Mutating a nanobody against a Mesorhizobium DUF6894 protein

The target is a DUF6894 domain-containing protein from Mesorhizobium, possibly just one domain of it. The site spans a helical face rich in acidic residues, the neighbouring strands and their loops.

Target sequence: MHRYFFDVYNTESQVLDDDGQLLESRERARQEALRILHDVAYEEMPDRELVKLTVKVRGETGAQMFEASLILTSGWSA

Starting nanobody (VHH): QVQLQESGGGLVQPGGSLRLSCAASGTSTFTAKMGWYRQAPGKERELVASISFFGRTKYAESVEGRFTISRDNVKNTLYLQMNSLKPEDTAMYYCRDFRSDSWGQGTQVTVSS

Structure prediction before any mutation:
């Protein structure tokens, strides 16, 4: 079990994870990061034409070990 | 599973203030959009305020300028500060976790002289 921290960014804001989660492995941390990215994107998508979200995973030392981003653009055709 | 527990309701005179709290517990609650709803007797439950993961808030017109929603992700607690209370604010107030579609049991707010 290791503690992993999941920081979430959009273009305007960030939410830093001060608590972290105890997870069995780096693979579990990767899966959790993607789940977080999906959940946050779901809430953001209905309100915006441009969505860029990034989840960064930090270990106990503060070093970043994983990053995933989701980018959506949309617009009415001319 | 997310479990929600509201508190802070009570009886207050018109013009008074109350602060509602909603304690959230569960495996992963810090990423959810959260909100407060209310239901007066004989009426449908209505959204009062919501707050997104990044802190973007929305309010019903009837409460804008008087109520403030906030959250503390470290404590997993959602708040509703209610100022300038009116008799029409009398209702059972519920918190909601939009991701799990979970609700609390509610806390009664009664505004009466």
């Amino acid at each position: 079990m290791h503690r992993y921290f999941f920081d979430v960014y959009n273009t305007e804001s960030q939410v830093l994870d001060d608590d972290g989660q105890l997870l069995e492995s780096r693979e579990r941390a990767r899966q959790e990061a993607l789940r977080i990215l999906h959940d946050v994107a779901y809430e953001e998508m209905p309100d915006r034409e441009l969505v860029k979200l990034t989840v960064k995973v930090r270990g106990e030392t503060g070093a970043q070990m994983f990053e995933a981003s989701l980018i959506l653009t949309s617009g009415w055709s001319a | 599973q997310v479990q929600l527990q509201e508190s802070g309701g009570g009886l207050v005179q018109p013009g008074g203030s109350l602060r509602l709290s909603c304690a959230a517990s569960g495996t992963s609650t810090f990423t959810a959009k959260m909100g407060w709803y209310r239901q007066a007797p004989g009426k449908e439950r209505e959204l009062v305020a919501s707050i997104s993961f990044f802190g973007r808030t929305k309010y019903a017109e009837s409460v804008e300028g008087r109520f403030t929603i906030s959250r503390d992700n470290v404590k997993n607690t959602l708040y509703l500060q209610m100022n300038s209370l009116k008799p029409e604010d009398t209702a059972m107030y519920y918190c909601r976790d939009f991701r799990s579609d979970s609700w609390g049991q509610g806390t009664q707010v009664t505004v009466s002289s």

Numbering runs sequentially along each chain, with no antibody scheme. All structures and binding effects here are model predictions, so experiments could tell a different story.

At the start, the binder's F53 and F54 in CDR2 rest against target V8, V15 and V40, while its R56, K58 and R99 form salt bridges with target E44, D47 and D39, respectively. Each mutant is compared with the parent sequence, meaning the best design so far. Mutations are always in the binder.

F54L leaves the nanobody a weaker predicted binder. The phenylalanine reaches across target V8, Y9, N10, S13, V15, V40, E44 and L53. The mutant cannot be placed reliably, but leucine is probably too small to cover that patch.

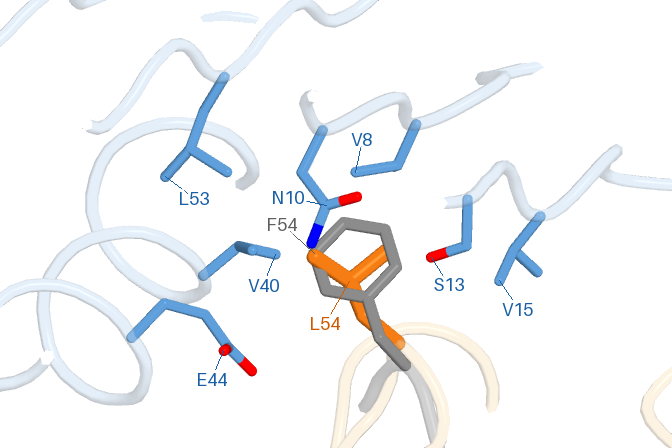
F54L beside target V8, V15 and V40, with the old side chain gray, the new one orange and target residues blue. Each close-up shows one of several predicted models, with close polar atoms joined by dashes; the text goes by what most predictions agree on, which may be fewer bonds.

With F30R, the binder is predicted to perform like the parent sequence. This CDR1 phenylalanine only grazes target Q21 and I36, whereas arginine pairs with target D17 and hydrogen bonds to the target's F6 backbone. The new contacts bring no net gain, and the parent stays.

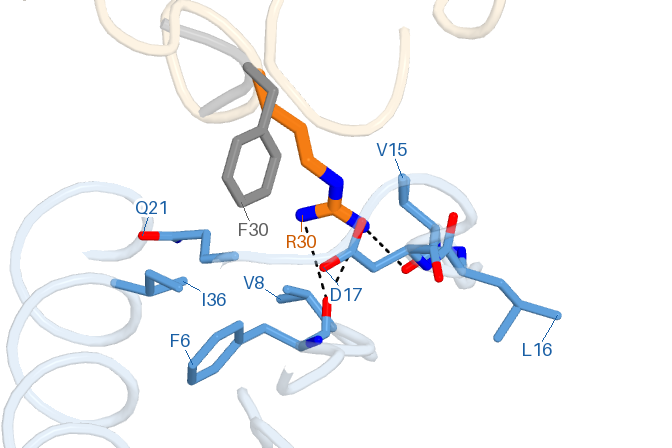
F30R with target F6, D17, Q21 and I36.

For S28G/F53E/F54Q, predicted affinity falls sharply, and no dependable pose emerges. Both CDR2 rings become polar side chains facing the target's valines, which is a likely cause, though the mutations are not separated here.

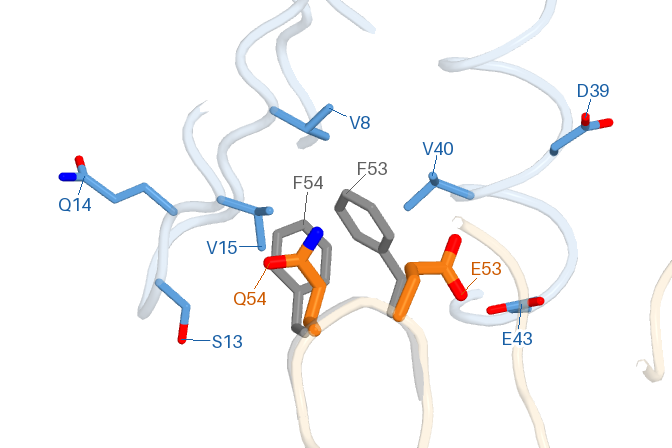
F53E and F54Q laid onto the earlier pose, near target V8, V15 and V40.

Relative to the parent sequence, F30W/T31A/R99Q weakens the modelled interaction. Tryptophan gains packing against target F6, V8 and D17, and alanine keeps the contact with target I36. In CDR3, glutamine reduces the salt bridge with target D39 to a hydrogen bond. Any of these changes could be responsible.

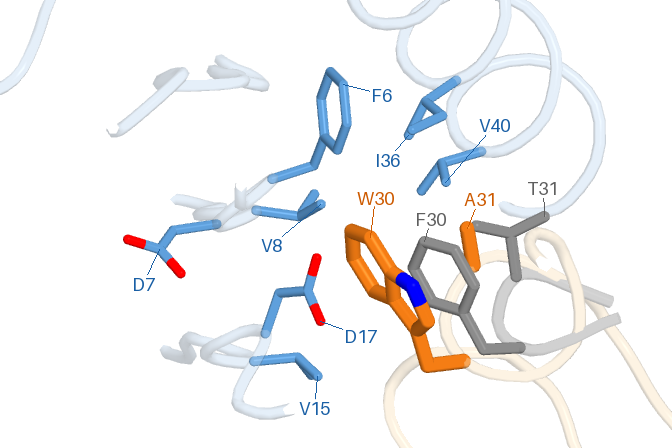
F30W and T31A with target F6, V8, D17 and I36.

S28G/A32S/F54Y gives a much weaker predicted binder, with no trustworthy pose. Binder S28 and A32 hardly contact the target in the parent, so suspicion falls on the tyrosine hydroxyl, which may fit poorly in the F54 patch. That remains a guess.

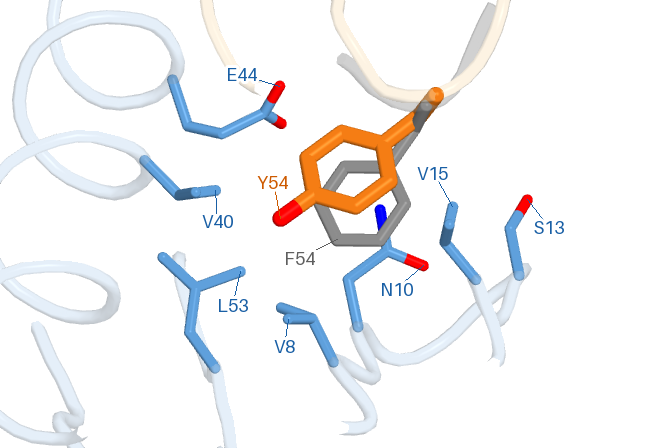
F54Y laid onto the earlier pose, among target V8, N10, V15 and V40.

The F53L mutant is predicted to outperform the parent sequence, and replaces it. Leucine keeps the packing against target V8, V15 and V40. Binder N73 now reaches target V15, while binder F54 loses target L53. A smaller, branched hydrophobe may simply settle better among the valines.

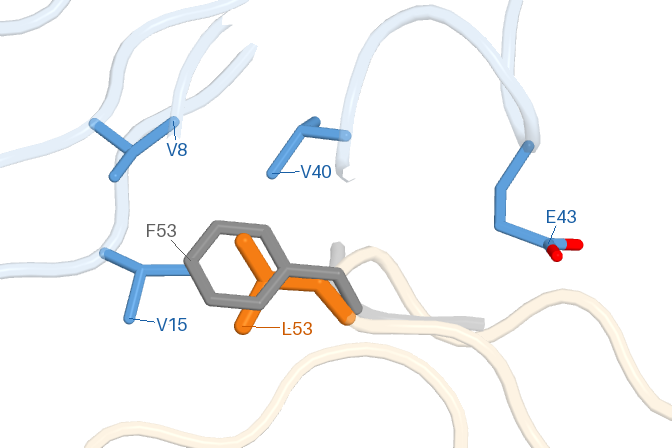
F53L with target V8, V15 and V40.

Adding F54L to this new parent lowers predicted affinity. Leucine keeps target N10 and E44 but gives up V8, Y9, Q14, V15 and V40. What suits position 53 apparently lacks the reach needed next door.

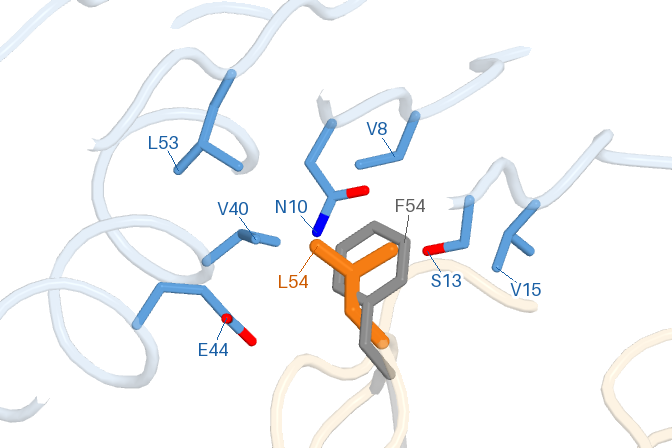
F54L with target V8, N10, V15, V40 and E44.

T29V makes the computed interaction weaker. Valine resembles threonine in shape but has no hydroxyl, and the hydrogen bond to target D19 disappears. The pose shifts, also breaking the bond from binder S28 to target Q21, so the threonine may be helping to position CDR1.

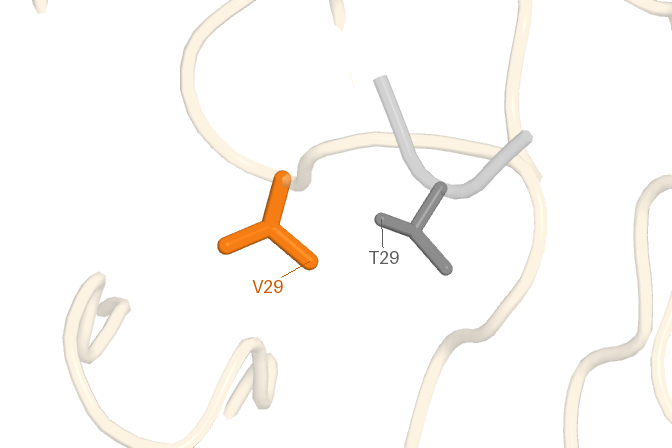
T29V with the old binder laid onto the new pose and no target residue close enough to draw.

T27S/F54V/R56D leaves a far weaker predicted binder that cannot be docked with confidence. Binder T27 is peripheral, but valine removes the ring at 54, and aspartate replaces an arginine bonded to the target's E43 backbone. Both lost packing and repulsion from the acidic helix are plausible.

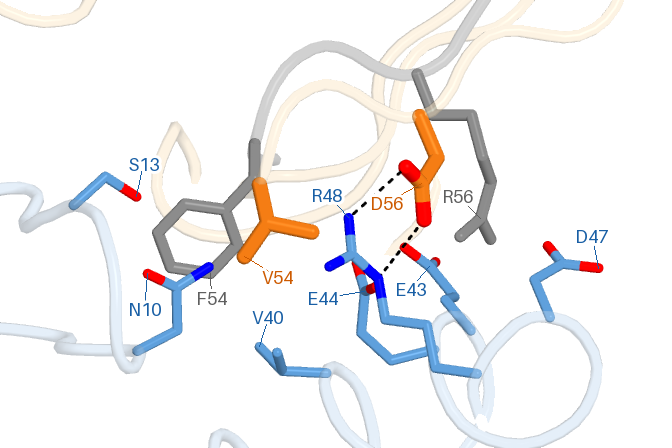
F54V and R56D near target V40, E43, E44 and D47.

With A32T, the binder is expected to beat the parent sequence, and the mutation is kept. Alanine has no persistent contact, while threonine hydrogen bonds to target E43. The backbone of binder K33 bonds to that glutamate too, suggesting that a small polar group helps seat CDR1 on the helix.

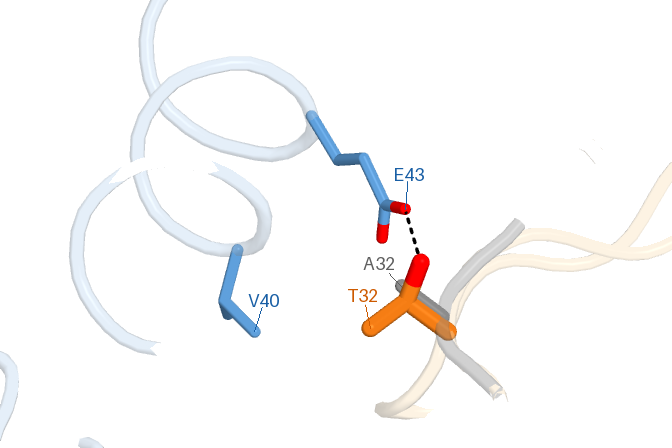
A32T with target V40 and E43.

For T29P/M34L/F54L, predicted affinity drops steeply. Neither P29 nor L34 holds a contact. Leucine 54 keeps some packing but loses target Y9, S13, Q14, V15 and L53, and the hydrogen bonds from binder T32 and K33 to target E43 go. F54L is unfavorable alone, so it probably contributes.

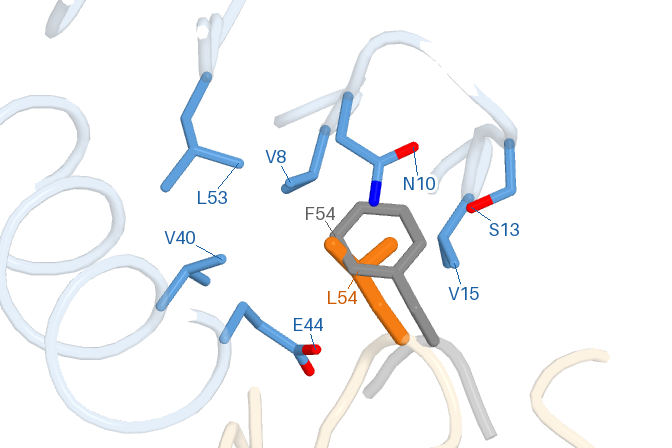
F54L amid target V8, N10, V15, V40 and E44.

Against the current parent sequence, F30R makes the modelled interaction much weaker. By now binder F30 nestles against target F6, V8 and I36. Arginine abandons them for salt bridges with target D18 and D19, and the pose moves. The earlier tolerance for this mutation likely reflects how little F30 was doing then.

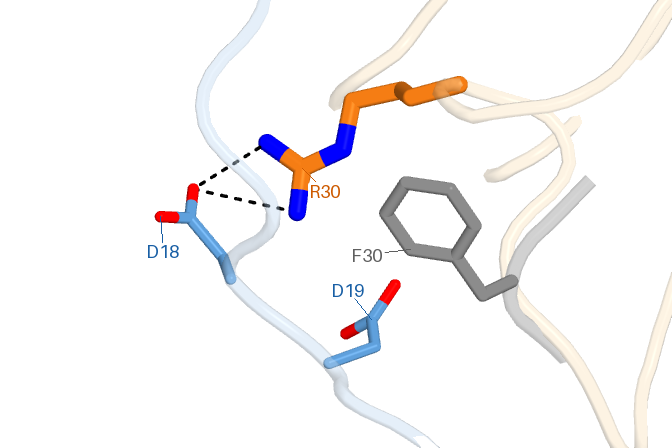
F30R near target D18 and D19, with the old binder laid onto the new pose.

T32G yields a weaker predicted binder. Its hydrogen bond to target E43 is gone, and binder F30 comes away from target F6, V8 and I36. Glycine's flexibility may loosen the whole loop.

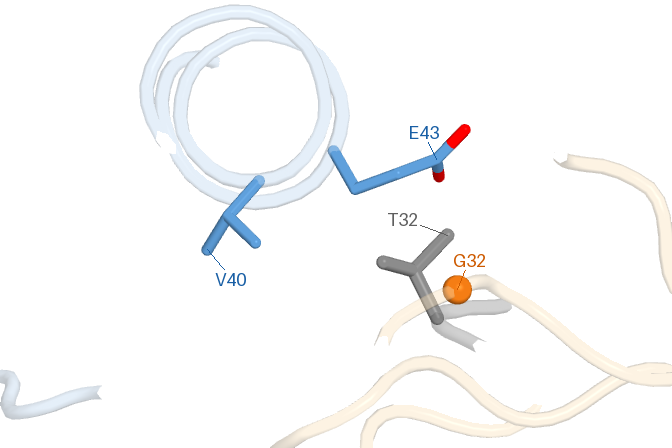
T32G with target V40 and E43.

The S28G mutant is predicted to match the parent sequence, which stays. The serine's hydrogen bond to target Q21 gives way to a glancing contact, so that bond seems dispensable.

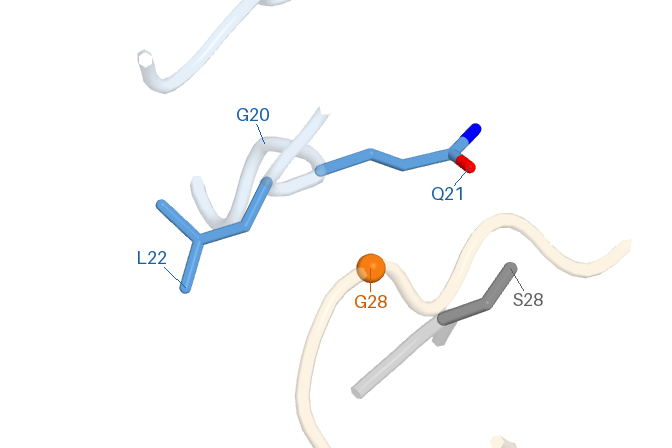
S28G with target G20, Q21 and L22.

With F30W, predicted affinity declines. Tryptophan keeps target F6, V8 and I36, adds D17 and hydrogen bonds to the target's F6 backbone. However, binder F54 loses target V40. The larger ring may disturb the neighbouring fit, though the contacts alone do not clearly explain the result.

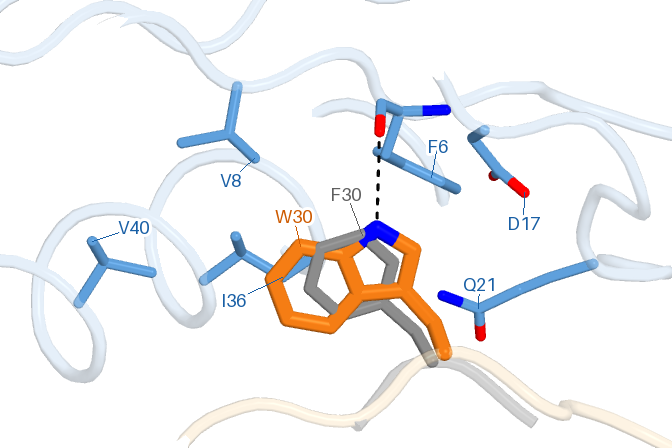
F30W with target F6, V8, D17 and I36.

S28G/T29P/R99T strengthens the computed interaction and becomes the parent sequence. The new residues make only light contact, and R99's salt bridges to target E32 and D39 are lost. Meanwhile, the backbone of binder F30 gains hydrogen bonds to target E32 and R35, and binder T32 trades its bond with target E43 for packing on D39. Glycine and proline may reshape CDR1, and threonine removes a positive charge near target R35, but no single mutation can take the credit.

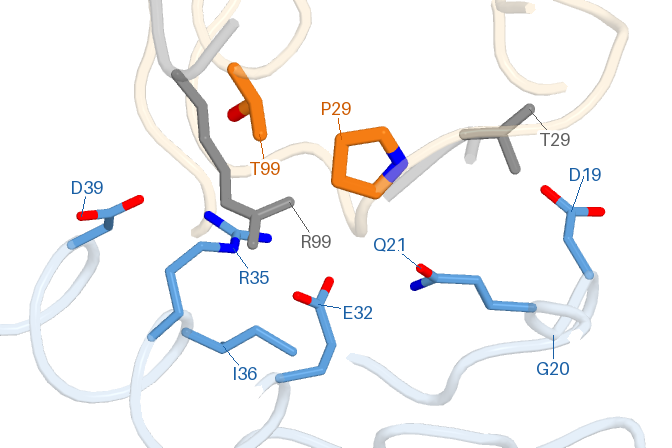
T29P and R99T with target Q21, E32, R35 and D39.

P29K leaves a much weaker predicted binder. Proline only brushes target Q21, E32 and R35, and lysine brushes Q21 and R35, so direct contacts explain little. Losing proline's backbone restraint, or placing a positive charge by target R35, could account for it.

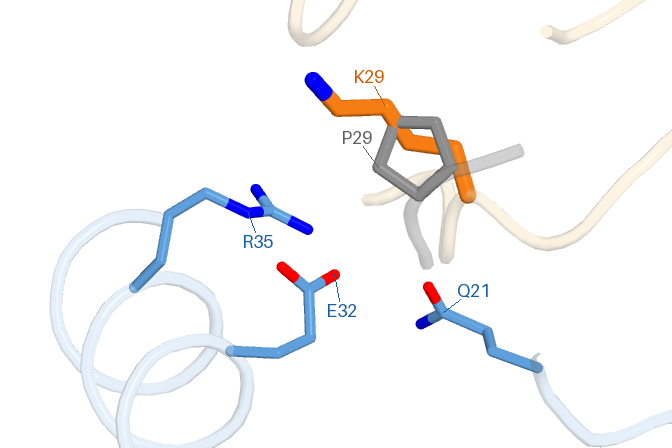
P29K with target Q21, E32 and R35.

The best design overall carries S28G/T29P/A32T/F53L/R99T. It is predicted to bind far better than the start, with a confidently modelled interface.

Final sequence: QVQLQESGGGLVQPGGSLRLSCAASGTGPFTTKMGWYRQAPGKERELVASISLFGRTKYAESVEGRFTISRDNVKNTLYLQMNSLKPEDTAMYYCRDFTSDSWGQGTQVTVSS

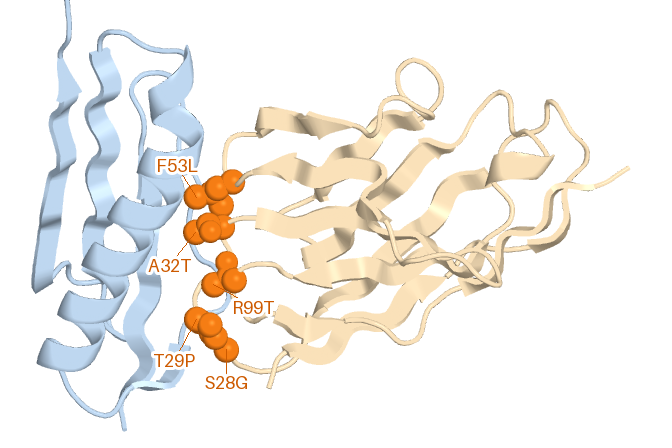
The final complex, with the target pale blue, the binder pale orange and side chains that differ from the start as orange spheres.

For this target, the predictions favor a hydrophobic centre with polar contacts around it. Binder F54 covers target V8, V15, V40 and the N10 loop, and every mutant replacing it fares worse. Leucine is preferred at binder position 53, against target V8 and V15. Phenylalanine suits position 30 once it is seated on target F6, V8 and I36, where arginine and tryptophan both do worse.

Along the helix, the models favor threonine at binder position 32 over alanine or glycine. The final design also pairs binder K33 with target E43 and binder R56 with target D47, though neither binder residue is tested alone. G28, P29 and T99 are favored as a set. The predictions argue against shrinking F54, putting polar groups on the valine patch, or placing lysine at 29, and they show that an extra salt bridge or hydrogen bond need not improve a design.